Our target is a DUF3303 domain-containing protein from Mycolicibacterium, and the sequence we use may be just one domain of it.

Target sequence: MKYLVSWTYRLTGSAQENEASLRRGLAVYSKWTLPETTTYHQFLARLDGSGGAAVIETDNPADITETAGKFAFMLDYQVVPVVDIADGIQAMIAGIDFLESVP

Starting binder, a 94-residue minibinder: MSEEERENQEIAMEAAELLAEIADETEDAGIRLLLLKSAVGIAQVARSSGMSPEQLERYLRGLAEIIRSLGHPEVAEKVEELIEKARERARRSH

The predicted pose of the binder on its target:
Amino acid sequence: MKYLVSWTYRLTGSAQENEASLRRGLAVYSKWTLPETTTYHQFLARLDGSGGAAVIETDNPADITETAGKFAFMLDYQVVPVVDIADGIQAMIAGIDFLESVP
Amino acid sequence: MSEEERENQEIAMEAAELLAEIADETEDAGIRLLLLKSAVGIAQVARSSGMSPEQLERYLRGLAEIIRSLGHPEVAEKVEELIEKARERARRSH
């Protein structure tokens, strides 16, 4: 199943506190490995430098929560389940057809 | 994971750590923050989707250009030196 995952930096402290958070994040990434069950389809940076987004595919969505926990000190995550737009349009058309079939 | 993919991760992770070291040597708070955010960004990409040496070089050149345009050519030169160091490591690890 596909998920739209976005994150934003939570750097609301002093300059020193924000730098410490970023250094801690670098240390976490030095030990982190992507779960083998997870595929990245898109990997995007925000143009304002305040975060990013990814389209990921996994059969174990708890891996997303675990990753969010590893970076919770620095990042705020949003996770939304998604489908390919062609599939979403077909489902929407089916819903509209049902609605219109009701007298 | 392939041997090449693992090597690319290690090269990118080293570059990220070296950017953090450049931040330690930089007094301007804005440039320090930019360097640290860039280090975290490289590390994230390297550990998530992977980062080729070509992508890493392109990123570091763009970062150095930005730092130079902000009036810090000495810091930009340190960032540019990371490009050559990454190339040397990639050559040695074939």

The site combines a helical stretch of the target, including E19, L22, R23, L26, Y29 and S30, with the loop residue W32 and the strand residues W7, Y9, Y40 and F43. The binder lays its second helix across this surface, with its first helix alongside. Every structure and effect we discuss comes from computation, with no experiment behind it.

We begin with E17H+R32K+R47V, which is expected to be a weaker binder than the starting design. H17 gains contact with the target's L26, but K32 loses the salt bridge to target E19, and valine cannot make R47's hydrogen bonds to the backbone of target Y29 and S30. The polar losses probably outweigh the gain.

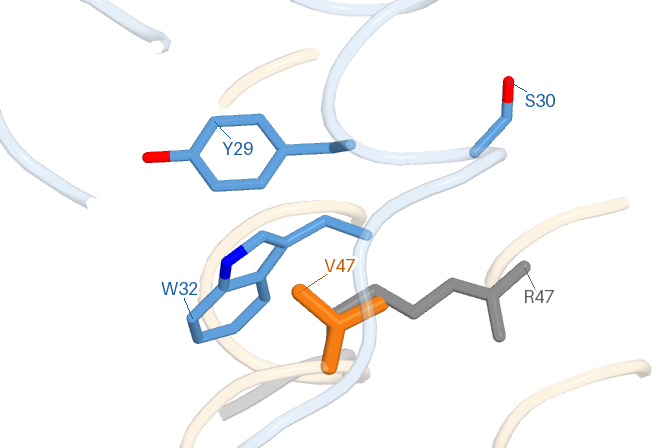
R47V beside target Y29, S30 and W32, with the old side chain gray, the new one orange and target residues blue. Dashes in these pictures mark polar contacts in a single prediction; only those that persist from model to model count as bonds in the text.

For R32S+L33G+A43Y, predicted affinity is much lower. No reliable complex emerges, so we can only infer why. Serine gives up the bridge to target E19, glycine may loosen the second helix, and tyrosine may not fit where alanine sat against target Y29.

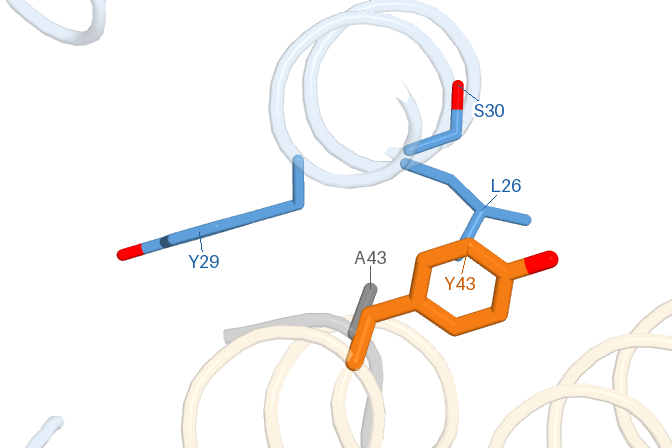
A43Y near target L26, Y29 and S30.

The mutant D24Q+R32V+V40A is computed to be unfavorable. It removes both salt bridges, to the target's R23 and E19. It also shrinks the binder's V40, which nestled among target L22, L26 and Y29, to an alanine that hardly reaches the surface.

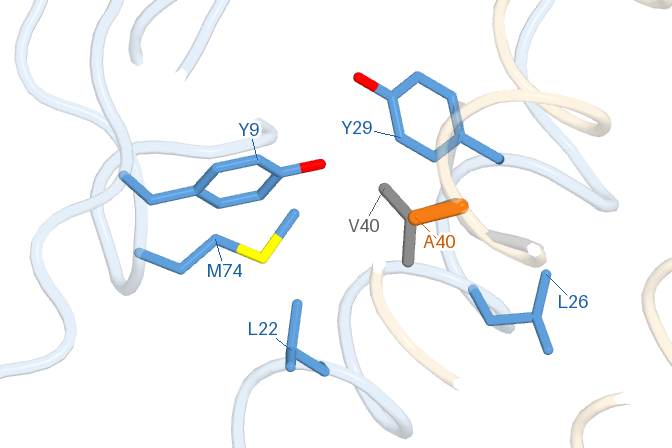
V40A among target Y9, L22, L26, Y29 and M74.

E17P+A20L+L36I is predicted to destabilize the complex severely. The contacts do little to explain this, since I36 keeps leucine's partners and L20 gains the target's L26. Proline inside the first helix is a plausible culprit, because it breaks backbone hydrogen bonding.

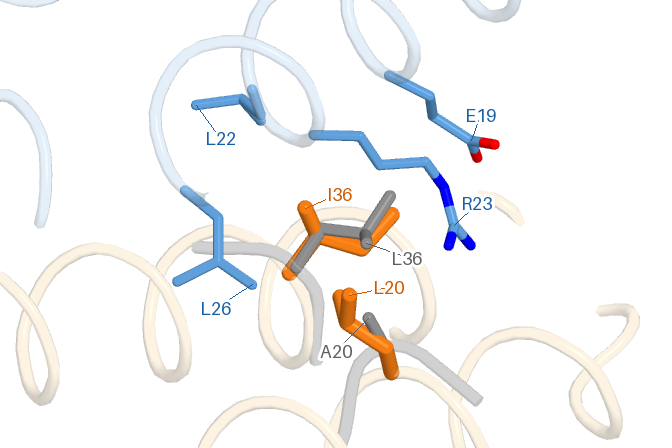
L36I and A20L with target E19, L22, R23 and L26.

We expect A16S+L36Y+S48M to hurt. Y36 adds a hydrogen bond to target R23 and M48 keeps serine's aromatic neighbors, while the binder's R32 stops packing against target E19. The larger ring may disturb that corner, though the cause is unclear.

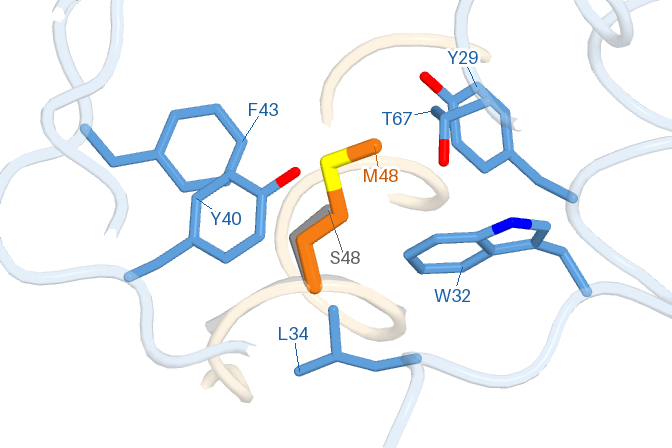
S48M near target Y29, W32, L34, Y40 and F43.

With Q44M+S48M+S49G, predicted affinity is about unchanged, so we keep the starting design. M44 lies against target W7, Y29 and F43 as glutamine did, without the hydrogen bond to Y29. That bond seems dispensable, and this aromatic patch appears to accept methionine.

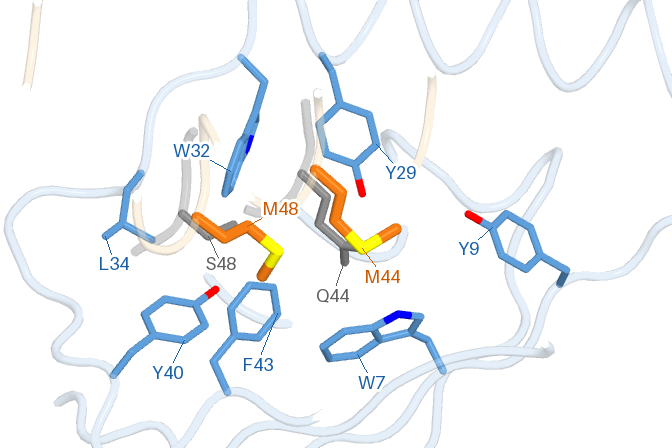
Q44M and S48M with target W7, Y29, W32, Y40 and F43.

A39F+R47F+S48Y is expected to be a far weaker binder, and it yields no dependable pose. Three new rings may crowd the interface, and phenylalanine cannot replace R47's hydrogen bonds to the target backbone.

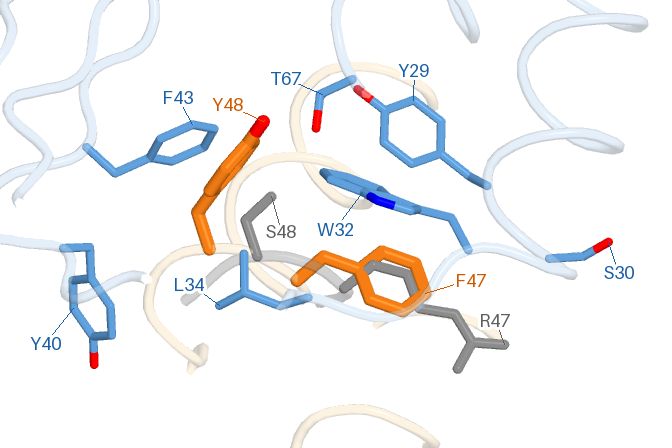
S48Y and R47F near target Y29, S30, W32, Y40 and F43.

E17F+Q44M+R47K is expected to be a stronger binder, and becomes the best design so far. Where glutamate only grazed target L26, F17 rests on both L26 and S30. K47 keeps arginine's backbone hydrogen bonds and adds one to target W32, while M44 holds the aromatic patch. Since Q44M also appeared in a neutral mutant, F17 and K47 are tempting explanations, but neither is isolated. We carry all three swaps forward.

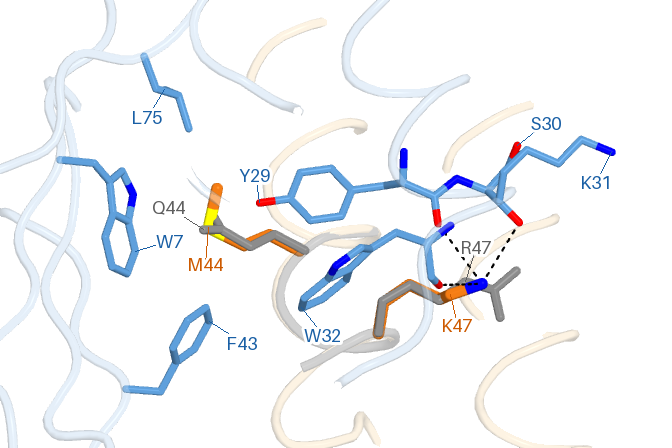
R47K and Q44M with target W7, Y29, S30, W32 and F43.

On this new background, K37N+A43G+V45Y is computed to be strongly unfavorable. The binder's K37 ran along target Y9, L11 and L22 and hydrogen-bonded to the backbone of G49, and asparagine seems too short for either job. G43 also pulls away from target Y29, Y45 finds no lasting partner, and the binder's K47 loses hydrogen bonds.

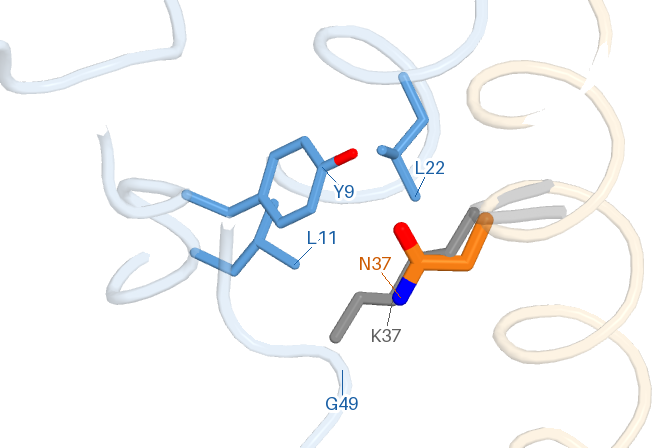
K37N beside target Y9, L11, L22 and G49.

Predicted affinity is lower for K37N+S48H+R58E. H48 makes new hydrogen bonds to target Y29 and Y40, and position 58, on the third helix, stays clear of the target. N37 again gives up lysine's contacts, a loss that histidine apparently cannot offset.

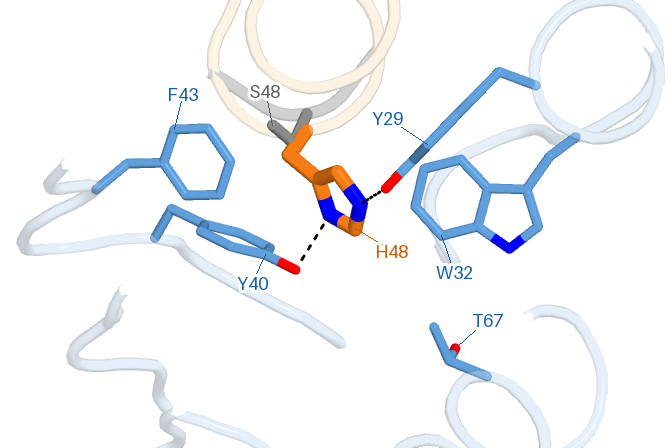
S48H among target Y29, W32, Y40 and F43.

D24Y+K37W+K47W is expected to hurt badly, leaving no trustworthy pose. Bulky rings replace the aspartate paired with target R23 and both lysines that bonded to the target backbone. Lost polar contacts and crowding could each contribute.

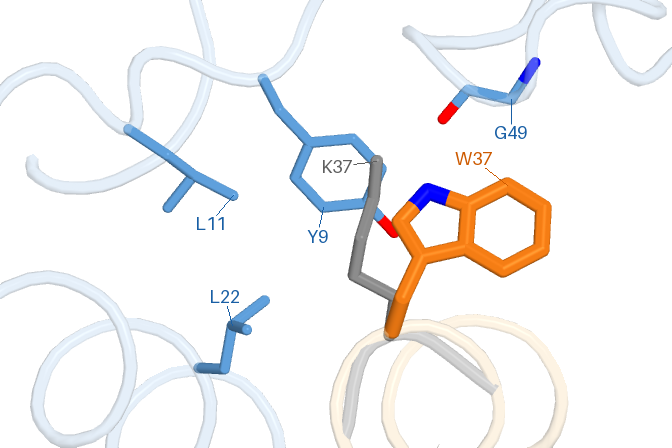
K37W, laid onto the earlier design's pose, near target Y9, L11, L22 and G49.

The swaps K37F+V40D+V45L are predicted to destabilize the complex. F37 preserves lysine's packing but loses the bond to target G49, and L45 drifts off target F43. D40 hydrogen-bonds to target Y9 yet gives up L26 and Y29, and a charge is probably costly in such a greasy spot.

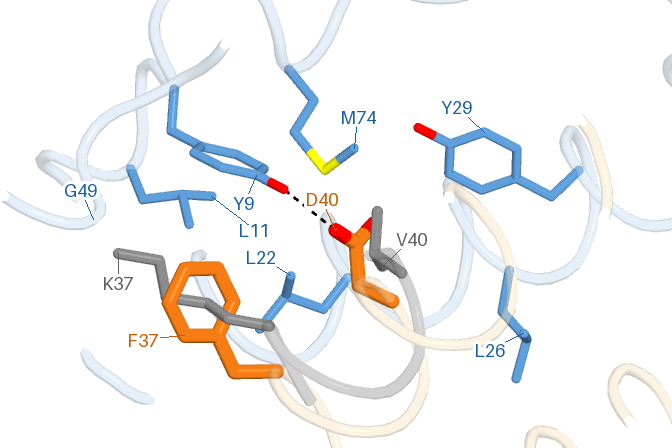
V40D and K37F with target Y9, L11, L22, L26, Y29 and G49.

L36K+A43I+K47V is computed to be highly unfavorable, with no convincing complex. Lysine brings positive charge toward target R23, isoleucine adds bulk against target Y29, and valine removes the backbone hydrogen bonds from position 47. Any of these could be responsible.

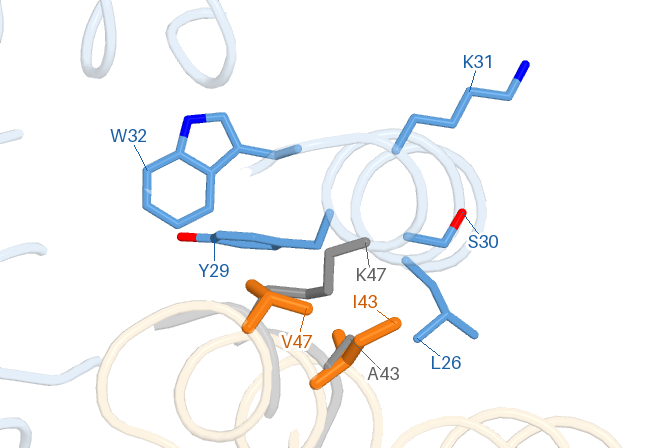
K47V and A43I near target L26, Y29, S30 and W32.

For R32M+L33I+K37E, predicted affinity is far lower, and the binder settles in a different pose. M32 leaves the target, I33 moves to target W32, L34, Y40 and F43, and E37 bonds to target W7 and Y9. This suggests that the two positive residues helped hold the helix in register.

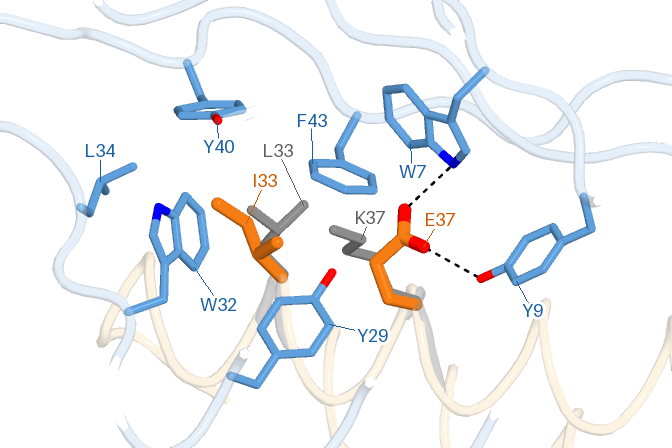
K37E and L33I, with the old binder laid onto the new pose, near target W7, Y9, W32, Y40 and F43.

D24W+M44Y+S49I is expected to make little difference, and we do not keep it. W24 trades the salt bridge with target R23 for packing, Y44 adds contact with target W32 and a hydrogen bond to Y40, and I49 meets target Y40 and F43. The gains may cancel the lost bridge, or all these positions may be tolerant.

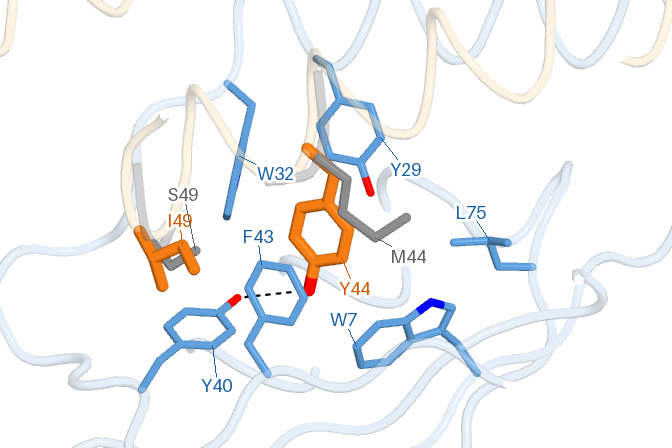
M44Y and S49I with target W7, Y29, W32, Y40 and F43.

A29E+G41N+V45Y is predicted to stabilize the complex, making it the best design so far. Glycine scarcely reached target Y9, whereas N41 hydrogen-bonds to it, and the binder's V40 now also touches target M74. Y45 keeps valine's contact with target F43, and E29 only brushes target A15 and E19. The new bond is an appealing explanation, especially as V45Y also appeared in a much poorer mutant, but we cannot separate the swaps. All three are carried forward.

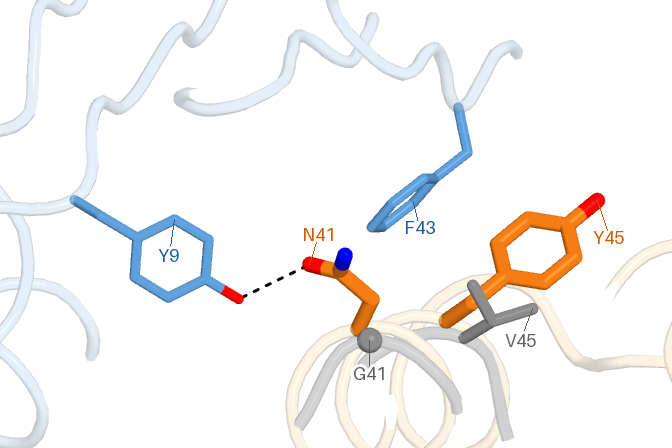
V45Y and G41N with target Y9 and F43.

We expect S48H+S49P+I66V to hurt considerably. H48 adds contact with target L34, P49 still meets target F43, and position 66 stays off the interface. The binder's K47 loses its bond to target S30, a small change for so large a drop, so proline may be straining the end of the second helix.

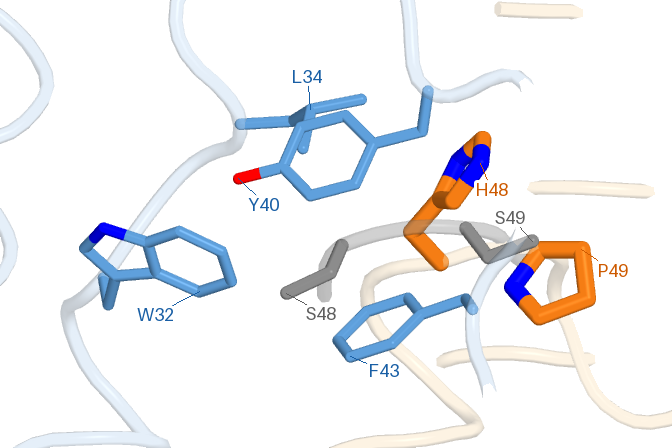
S48H and S49P near target W32, L34, Y40 and F43.

The best design overall is therefore the starting binder with E17F+A29E+G41N+Q44M+V45Y+R47K. Its interface is confidently modelled, and its predicted affinity is higher than at the start.

Final sequence: MSEEERENQEIAMEAAFLLAEIADETEDEGIRLLLLKSAVNIAMYAKSSGMSPEQLERYLRGLAEIIRSLGHPEVAEKVEELIEKARERARRSH

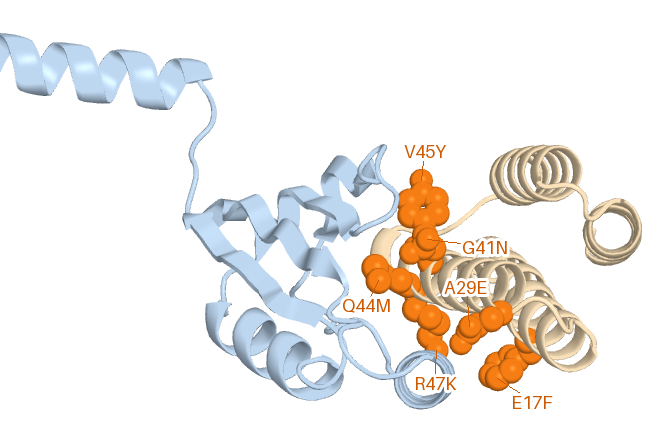
The final complex, with the target pale blue, the binder pale orange and the side chains that differ from the start as orange spheres.

So what does this target want? Remembering that the swaps always came in groups, we can say that the predictions favor a second helix with a hydrophobic middle and long, positive side chains on either side. In the middle, the binder's L36, V40 and small A43 cover target L22, L26 and Y29. Around them, R32 pairs with target E19, K37 reaches the backbone of target G49, and lysine or arginine at 47 bonds to the target backbone around Y29 and S30. Every mutant that abandoned one of these three polar contacts fared worse.

The favored design also has an aromatic residue at 17 over target L26 and asparagine at 41 to bond with target Y9. Position 44 appears to accept glutamine, methionine or tyrosine against the target's aromatic patch, and the salt bridge from 24 seems negotiable. The predictions argue against proline or new glycines within the helices, a charge at 36 or 40, extra bulk at 43, and crowds of new rings that displace the polar anchors.